The target is the bacterial gliding motility protein GldC.

Target sequence: MSRKAEIKMIVDLDEDNVPTRIEWEASEGQESGPILCESMMLSVWDSKNKTTAAIDLWIKDTTIDDINIYFYQVIHKMADTYLKATKNSEISNSIHEFGESFGTSLGILKRSTQ

Starting minibinder: SDDFDREIIIPLSDNSRLVIRIIRRGNRLEITLSFINKDGDEYLKIIIEFYGPDFDDLIDDYIFFEIFRSN

Co-folded model of the target and the binder:
């Protein structure tokens, strides 16, 4: 039997089905016990239908500033993953460049010039 | 108020598959993603449990789930 891993997420919803609390725990994670989070994105490629299935959550109290930082970081992580998966550095760098523009436009990053 | 149990099978590359099971029991909704290799062994399980008063429009408002798109 091969080794298997488990990730468990618990999401509390209010009366309007809005997430108010997300915690997660991985069976082989670095920290023991559940970890609170405010946002998550899970994406799975369906090779039969050539489409992506996704589960994206965020809690009611997450601020727009925090969402902006989260997306900024996800954009850069996507560029890194794309490079690892395809070895296409030109496209990966293009995604990183968009990520920098995203961060500058939203005030997450300082502009390099006046 | 209405319990249910629904299963979706998404084939992956290399003859592996993802089995998504969605179970409602009272005020709990559980989504389980079971990643199963070509030999039938589960090597990763992700469990997402929602606790709330109902789940009528959950997917439309805060859970983006797009499984099947043809073009």
């Amino acid at each position: 039997m091969s080794r298997k891993a488990e990730i468990k997420m618990i999401v509390d919803l209010d009366e309007d089905n809005v997430p108010t609390r997300i915690e997660w725990e991985a069976s082989e994670g670095q920290e023991s016990g559940p970890i609170l989070c405010e946002s998550m994105m899970l994406s799975v490629w369906d090779s039969k239908n050539k489409t992506t299935a996704a589960i994206d959550l965020w809690i009611k109290d997450t601020t727009i500033d925090d969402i902006n930082i989260y997306f900024y970081q996800v954009i850069h992580k996507m560029a890194d993953t794309y490079l690892k998966a395809t070895k296409n550095s030109e496209i990966s760098n293009s995604i990183h460049e968009f990520g920098e523009s995203f961060g500058t436009s939203l005030g997450i990053l300082k502009r390099s010039t006046q | 108020s209405d319990d249910f149990d629904r299963e979706i099978i998404i084939p992956l590359s290399d003859n592996s598959r993802l089995v998504i099971r969605i179970i409602r029991r009272g005020n709990r909704l559980e989504i389980t993603l079971s990643f199963i290799n070509k030999d039938g062994d589960e090597y990763l399980k992700i469990i997402i449990e929602f606790y709330g008063p109902d789940f009528d429009d959950l997917i439309d408002d805060y859970i983006f789930f797009e499984i099947f798109r043809s073009n």

All structures and binding effects described here are predicted by computation, and none has been measured in a laboratory.

Trial 1 makes the swaps I48Q/R69Y, and predicted affinity falls. I48 sits in the binder's fourth strand, which pairs with a target strand, and rests against target M9. Loop residue R69 only grazes target T51. The variant has no reliable bound structure, but a polar amide is plausibly a poor partner for methionine's greasy side chain.

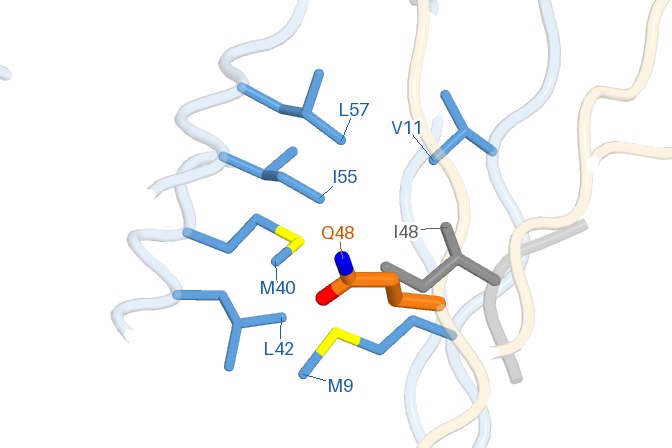
I48Q near target M9, V11 and I55, with the old side chain gray, the new one orange and target residues blue. Each close-up shows one of several predicted models, with close polar atoms joined by dashes; the discussion ignores those that don't recur across predictions.

Trial 2, L33R/K45E, is predicted to impair binding. L33, in the third strand, normally touches target L42, while K45, in the fourth, lies against target E6. The new contacts are uncertain, though both swaps look unfavorable: one brings a charge to a hydrophobic contact, and the other puts two acids side by side.

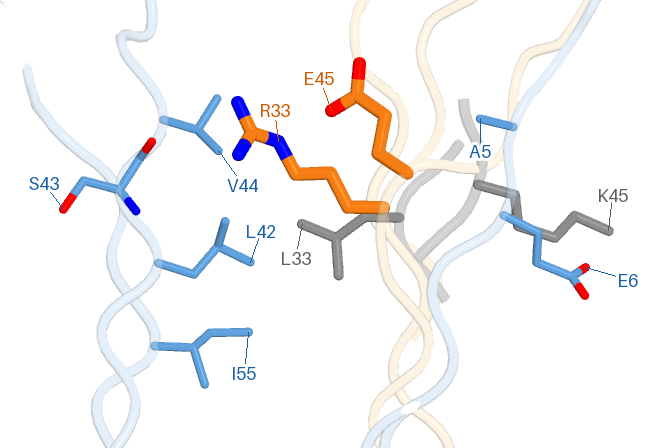
L33R/K45E overlaid on the earlier pose, near target E6, L42 and V44.

With I48R/R69I in trial 3, predicted affinity drops. The variant cannot be placed on the target with confidence. As with glutamine, I suspect the loss of a nonpolar partner for target M9, although position 69 changes in both trials too.

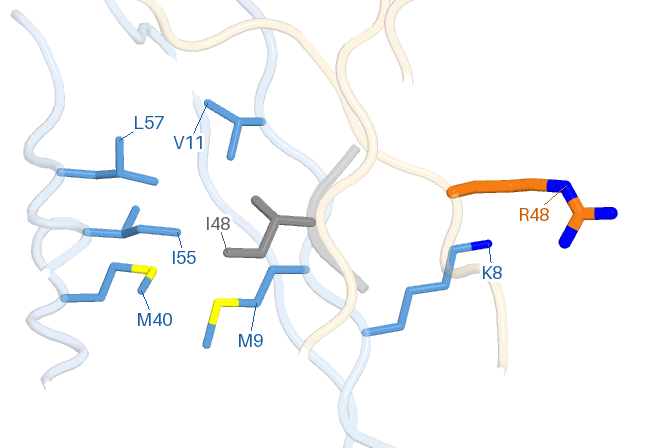
I48R overlaid on the earlier pose, near target M9, V11 and I55.

Trial 4 tries K45I/E49P, which is predicted to be damaging. Binder E49 forms a salt bridge with target K8 and backbone hydrogen bonds with target M9 and V11. No dependable pose emerges, but proline has neither the charge nor the backbone NH to keep all of that. Isoleucine at 45 also removes a positive charge beside target E6.

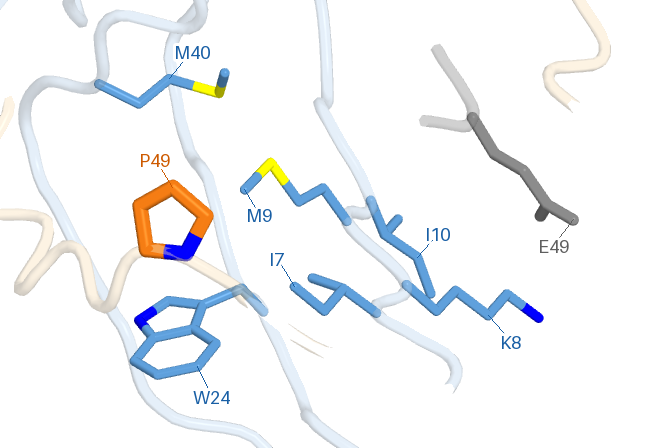
E49P overlaid on the earlier pose, near target K8, M9 and I10.

In trial 5, E42D/Y51V lowers predicted affinity. Binder loop residue E42 pairs with the charge of target K4, and Y51, in the fourth strand, leans on target I10. The shorter replacements may reach these partners less well, though the modelled complex is too uncertain to show it.

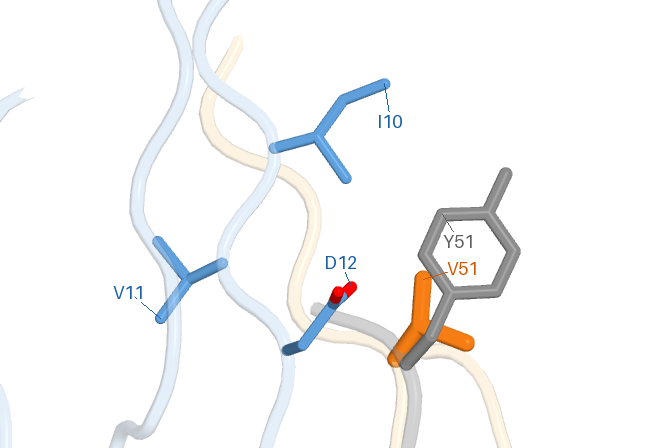
Y51V beside target I10, V11 and D12.

Trial 6 is the single swap K45R, and predicted affinity rises. Arginine keeps the backbone hydrogen bonds to target A5 and I7 and adds a salt bridge to target E6, which lysine simply lay against. That pairing probably outweighs the nearby positive charge of target K4. Elsewhere, binder I67 takes over from I31 in contacting target I55. K45R is carried forward.

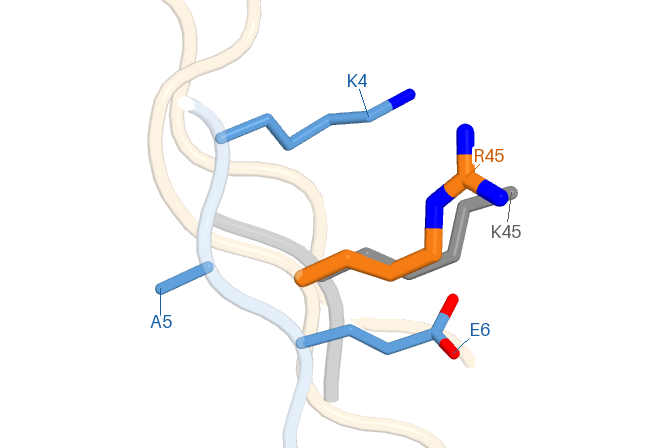
K45R beside target K4, A5 and E6.

Trial 7, I8K/D54N, is predicted to improve binding. Neither residue at position 8, in the binder's first strand, holds a steady contact at this stage. Loop residue D54 hydrogen bonds to target N17, whereas N54 only brushes target E15 and N17. The contacts do not explain the gain, but both swaps join the best design so far.

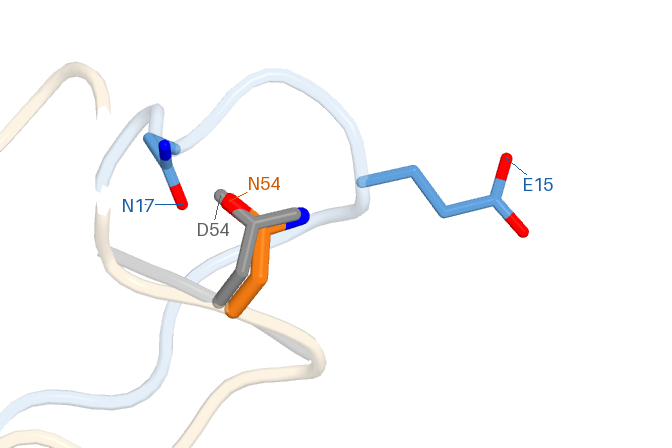
D54N beside target E15 and N17.

For I47P in trial 8, predicted affinity falls sharply. I47 lies midway along the binder's pairing strand, with its backbone bonded to target I7 and M9 and its side chain against target E6 and K8. The variant has no trustworthy pose. Proline cannot donate a backbone hydrogen bond and fits sheets poorly, so it likely breaks the pairing at its center.

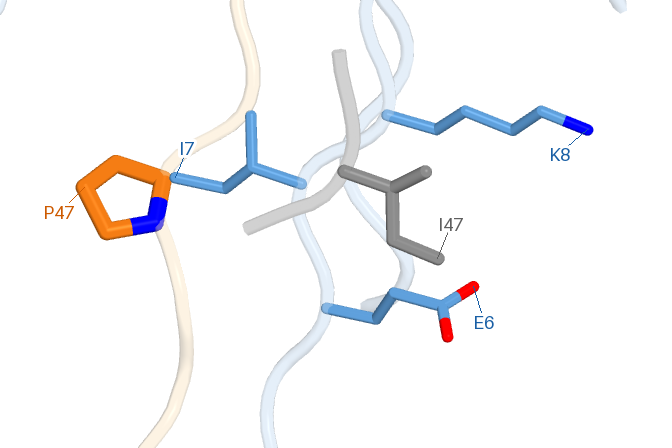
I47P overlaid on the earlier pose, near target E6, I7 and K8.

Trial 9 changes the binder's helix with F55I/I67F and is predicted to be advantageous. F67 covers target A53 as well as target I55, while the smaller residue at binder position 55 loosens its contact with target L13. Binder N54 gains a hydrogen bond to the backbone of target E15, and binder L58 eases off target N17. The broad ring at 67 may supply the gain, but it is not tested alone. Both swaps are kept.

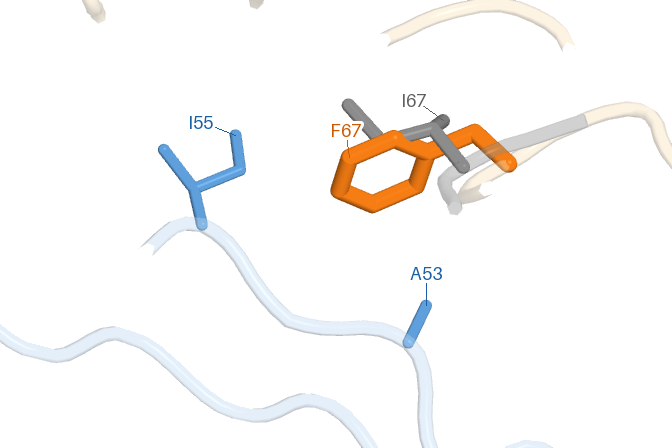
I67F beside target A53 and I55.

I47P/E49P, in trial 10, is predicted to impair binding severely. Together, the original residues hydrogen bond to the backbone of target I7, M9 and V11. No convincing complex results, presumably because two prolines disrupt that whole stretch of sheet.

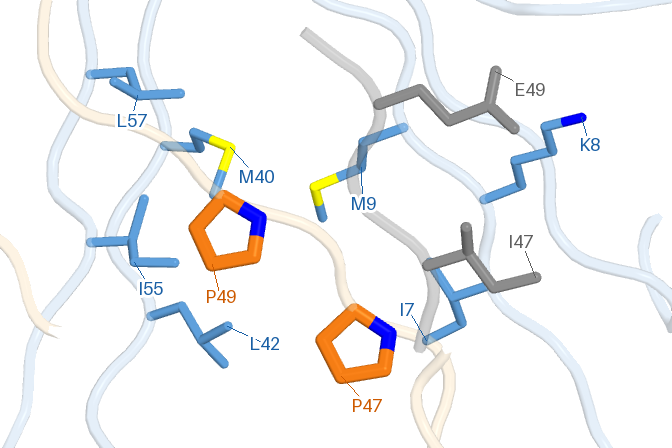
I47P/E49P overlaid on the earlier pose, near target I7, K8 and M9.

Trial 11 brings L44R/D57Y, and predicted affinity goes down. L44, in the binder's pairing strand, sits against target A5, but arginine only skims A5 and the like-charged target K4. Helix position 57 hardly touches target N17 either way, so the lost hydrophobic contact at 44 is the likelier cause.

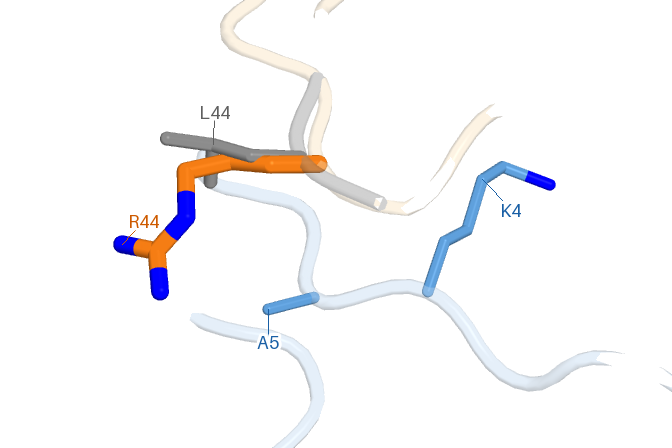
L44R beside target K4 and A5.

In trial 12, L33H/F50L is predicted to be damaging. From the pairing strand, binder F50 spans target V11, L13 and L57, whereas leucine reaches only V11. H33 still touches target L42 but is more polar than the leucine it replaces. Either swap could be responsible, and new contacts from binder E49 to target I10 and binder L58 to target N17 do not compensate.

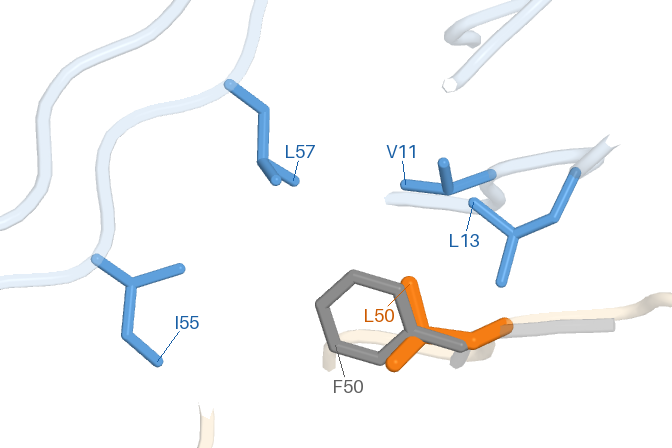
F50L among target V11, L13, I55 and L57.

Trial 13, I48P/L58S, sends predicted affinity far down. The bound arrangement is unresolved, but binder L58 has only glancing contacts with target L13 and N17 to lose. Proline at 48 is the stronger suspect, since it would both shrink the contact with target M9 and distort the pairing strand.

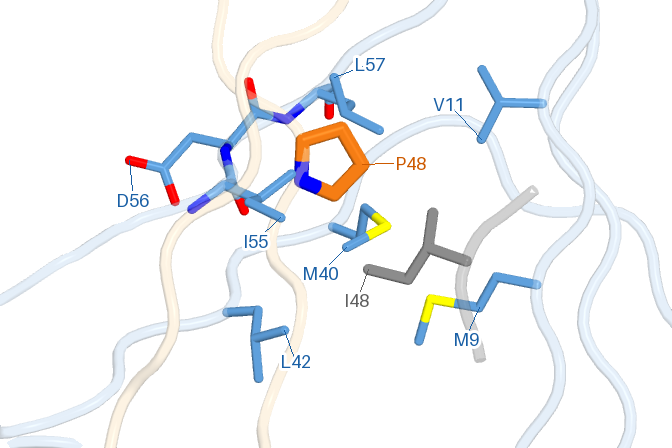
I48P overlaid on the earlier pose, near target M9, V11 and I55.

Trial 14 puts I31Y/L33R into the third strand and is predicted to impair binding. Y31 makes fuller contact with target I55 than isoleucine does, while R33 leaves target L42 for target V44. Both of those are nonpolar and offer arginine's charge no partner. This fits a preference for a hydrophobic residue at 33, though no trial isolates it.

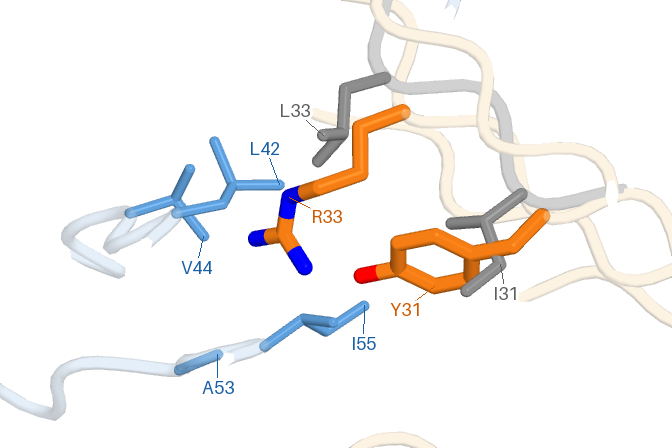
I31Y/L33R near target L42, V44, A53 and I55.

The I47F/E49P pair in trial 15 is predicted to be highly damaging. With no reliable pose, I cannot say how phenylalanine sits against target E6 and K8. Proline at 49 probably again costs backbone pairing and the salt bridge to target K8.

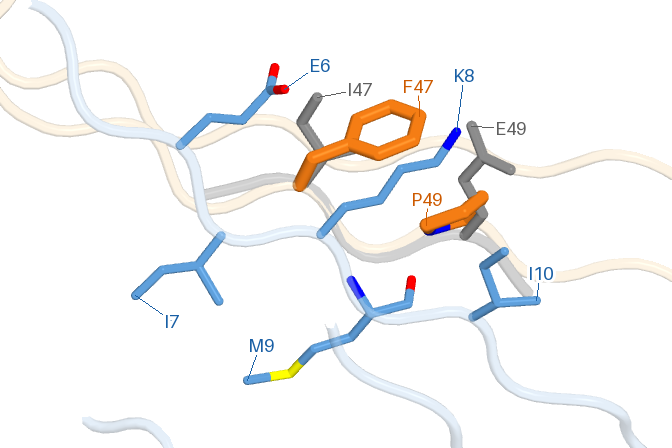
I47F/E49P overlaid on the earlier pose, along target E6 to I10.

With E42Y/I55L in trial 16, predicted affinity rises. Y42 gives up the salt bridge to target K4 but still lies against that lysine, and it adds a hydrogen bond to target E6. A neutral ring with a hydroxyl may suit this mixed-charge patch better than an acid does. Binder position 55 stays in light contact with target L13 and N17, so its share is unclear. Both swaps enter the best design so far.

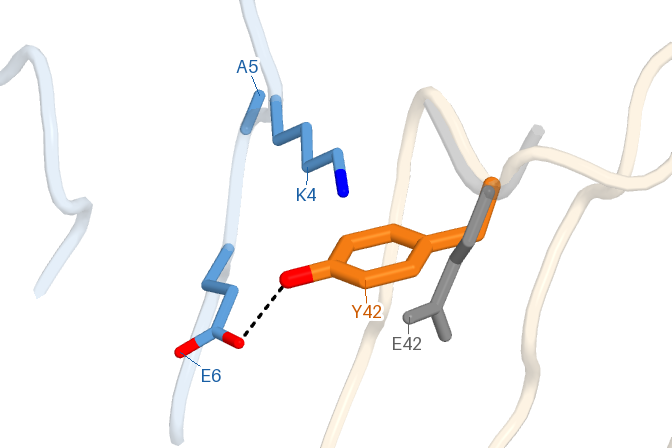
E42Y beside target K4, A5 and E6.

Trial 17, F50W/D57Y, is predicted to impair binding greatly. W50 retains target V11 and L13 but trades target L57 for target I55, which binder Y62 now touches too. Binder position 57 remains peripheral. Tryptophan may be too bulky here, although these modest contact changes do not fully explain so large a loss.

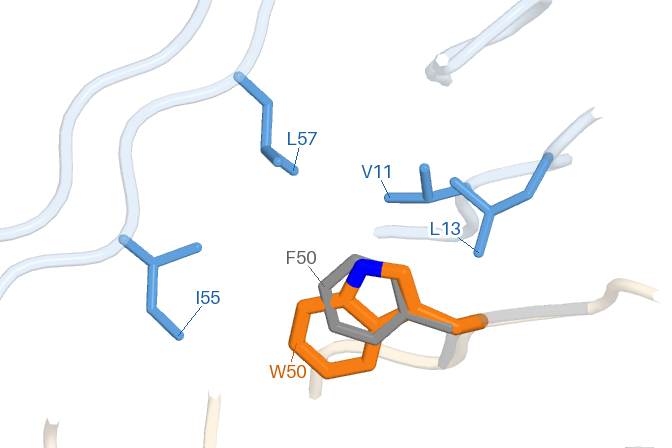
F50W among target V11, L13, I55 and L57.

In trial 18, I10R/Y51N is predicted to be tolerated, with essentially no change. R10, in the first strand, adds a salt bridge to its contact with target D46. N51 keeps its backbone bonds and exchanges contact with target I10 for a hydrogen bond to target D12, while binder E49 shifts its packing from target K8 to target I10. Gains and losses may cancel, and neither swap is kept.

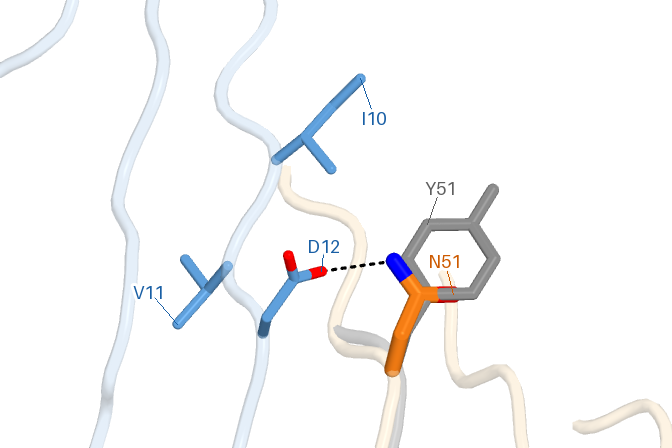
Y51N beside target I10, V11 and D12.

The best design overall carries I8K/E42Y/K45R/D54N/F55L/I67F and is predicted to bind far better than the start.

Final sequence: SDDFDREKIIPLSDNSRLVIRIIRRGNRLEITLSFINKDGDYYLRIIIEFYGPNLDDLIDDYIFFEFFRSN

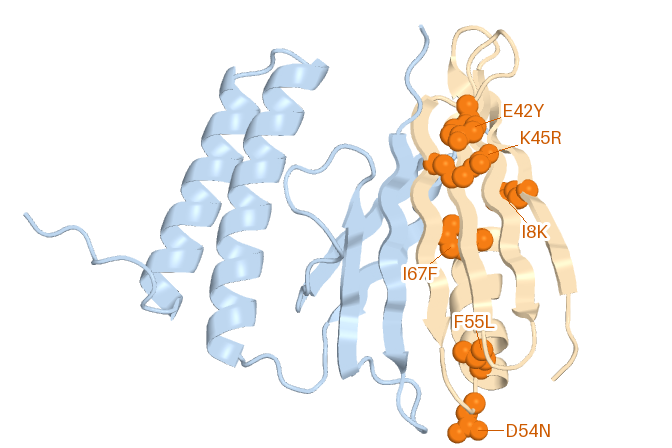
The whole final complex, with the target pale blue, the binder pale orange and side chains that differ from the start as orange spheres.

Above all, the predictions favor an unbroken binder strand from 43 to 51, paired with target A5 to L13. Along it, they favor hydrophobic residues at 44 and 48 for target A5 and M9, and phenylalanine at 50 for target V11, L13 and L57. Binder L33 and F67 extend this nonpolar surface to target L42, A53 and I55.

On the strand's other face, target K4, E6 and K8 are met by binder Y42, R45, I47 and E49. Arginine at 45 is the only gain isolated by a single swap, although its salt bridge is not evident in the final model. At the edges of that model, binder K8 forms a salt bridge with target D46, and binder N54 hydrogen bonds to target E15 and N17.

The clearest thing to avoid is proline at binder positions 47 to 49. On the weaker evidence of paired swaps, the predictions also disfavor polar or charged residues at 33, 44 and 48, and either leucine or tryptophan in place of F50.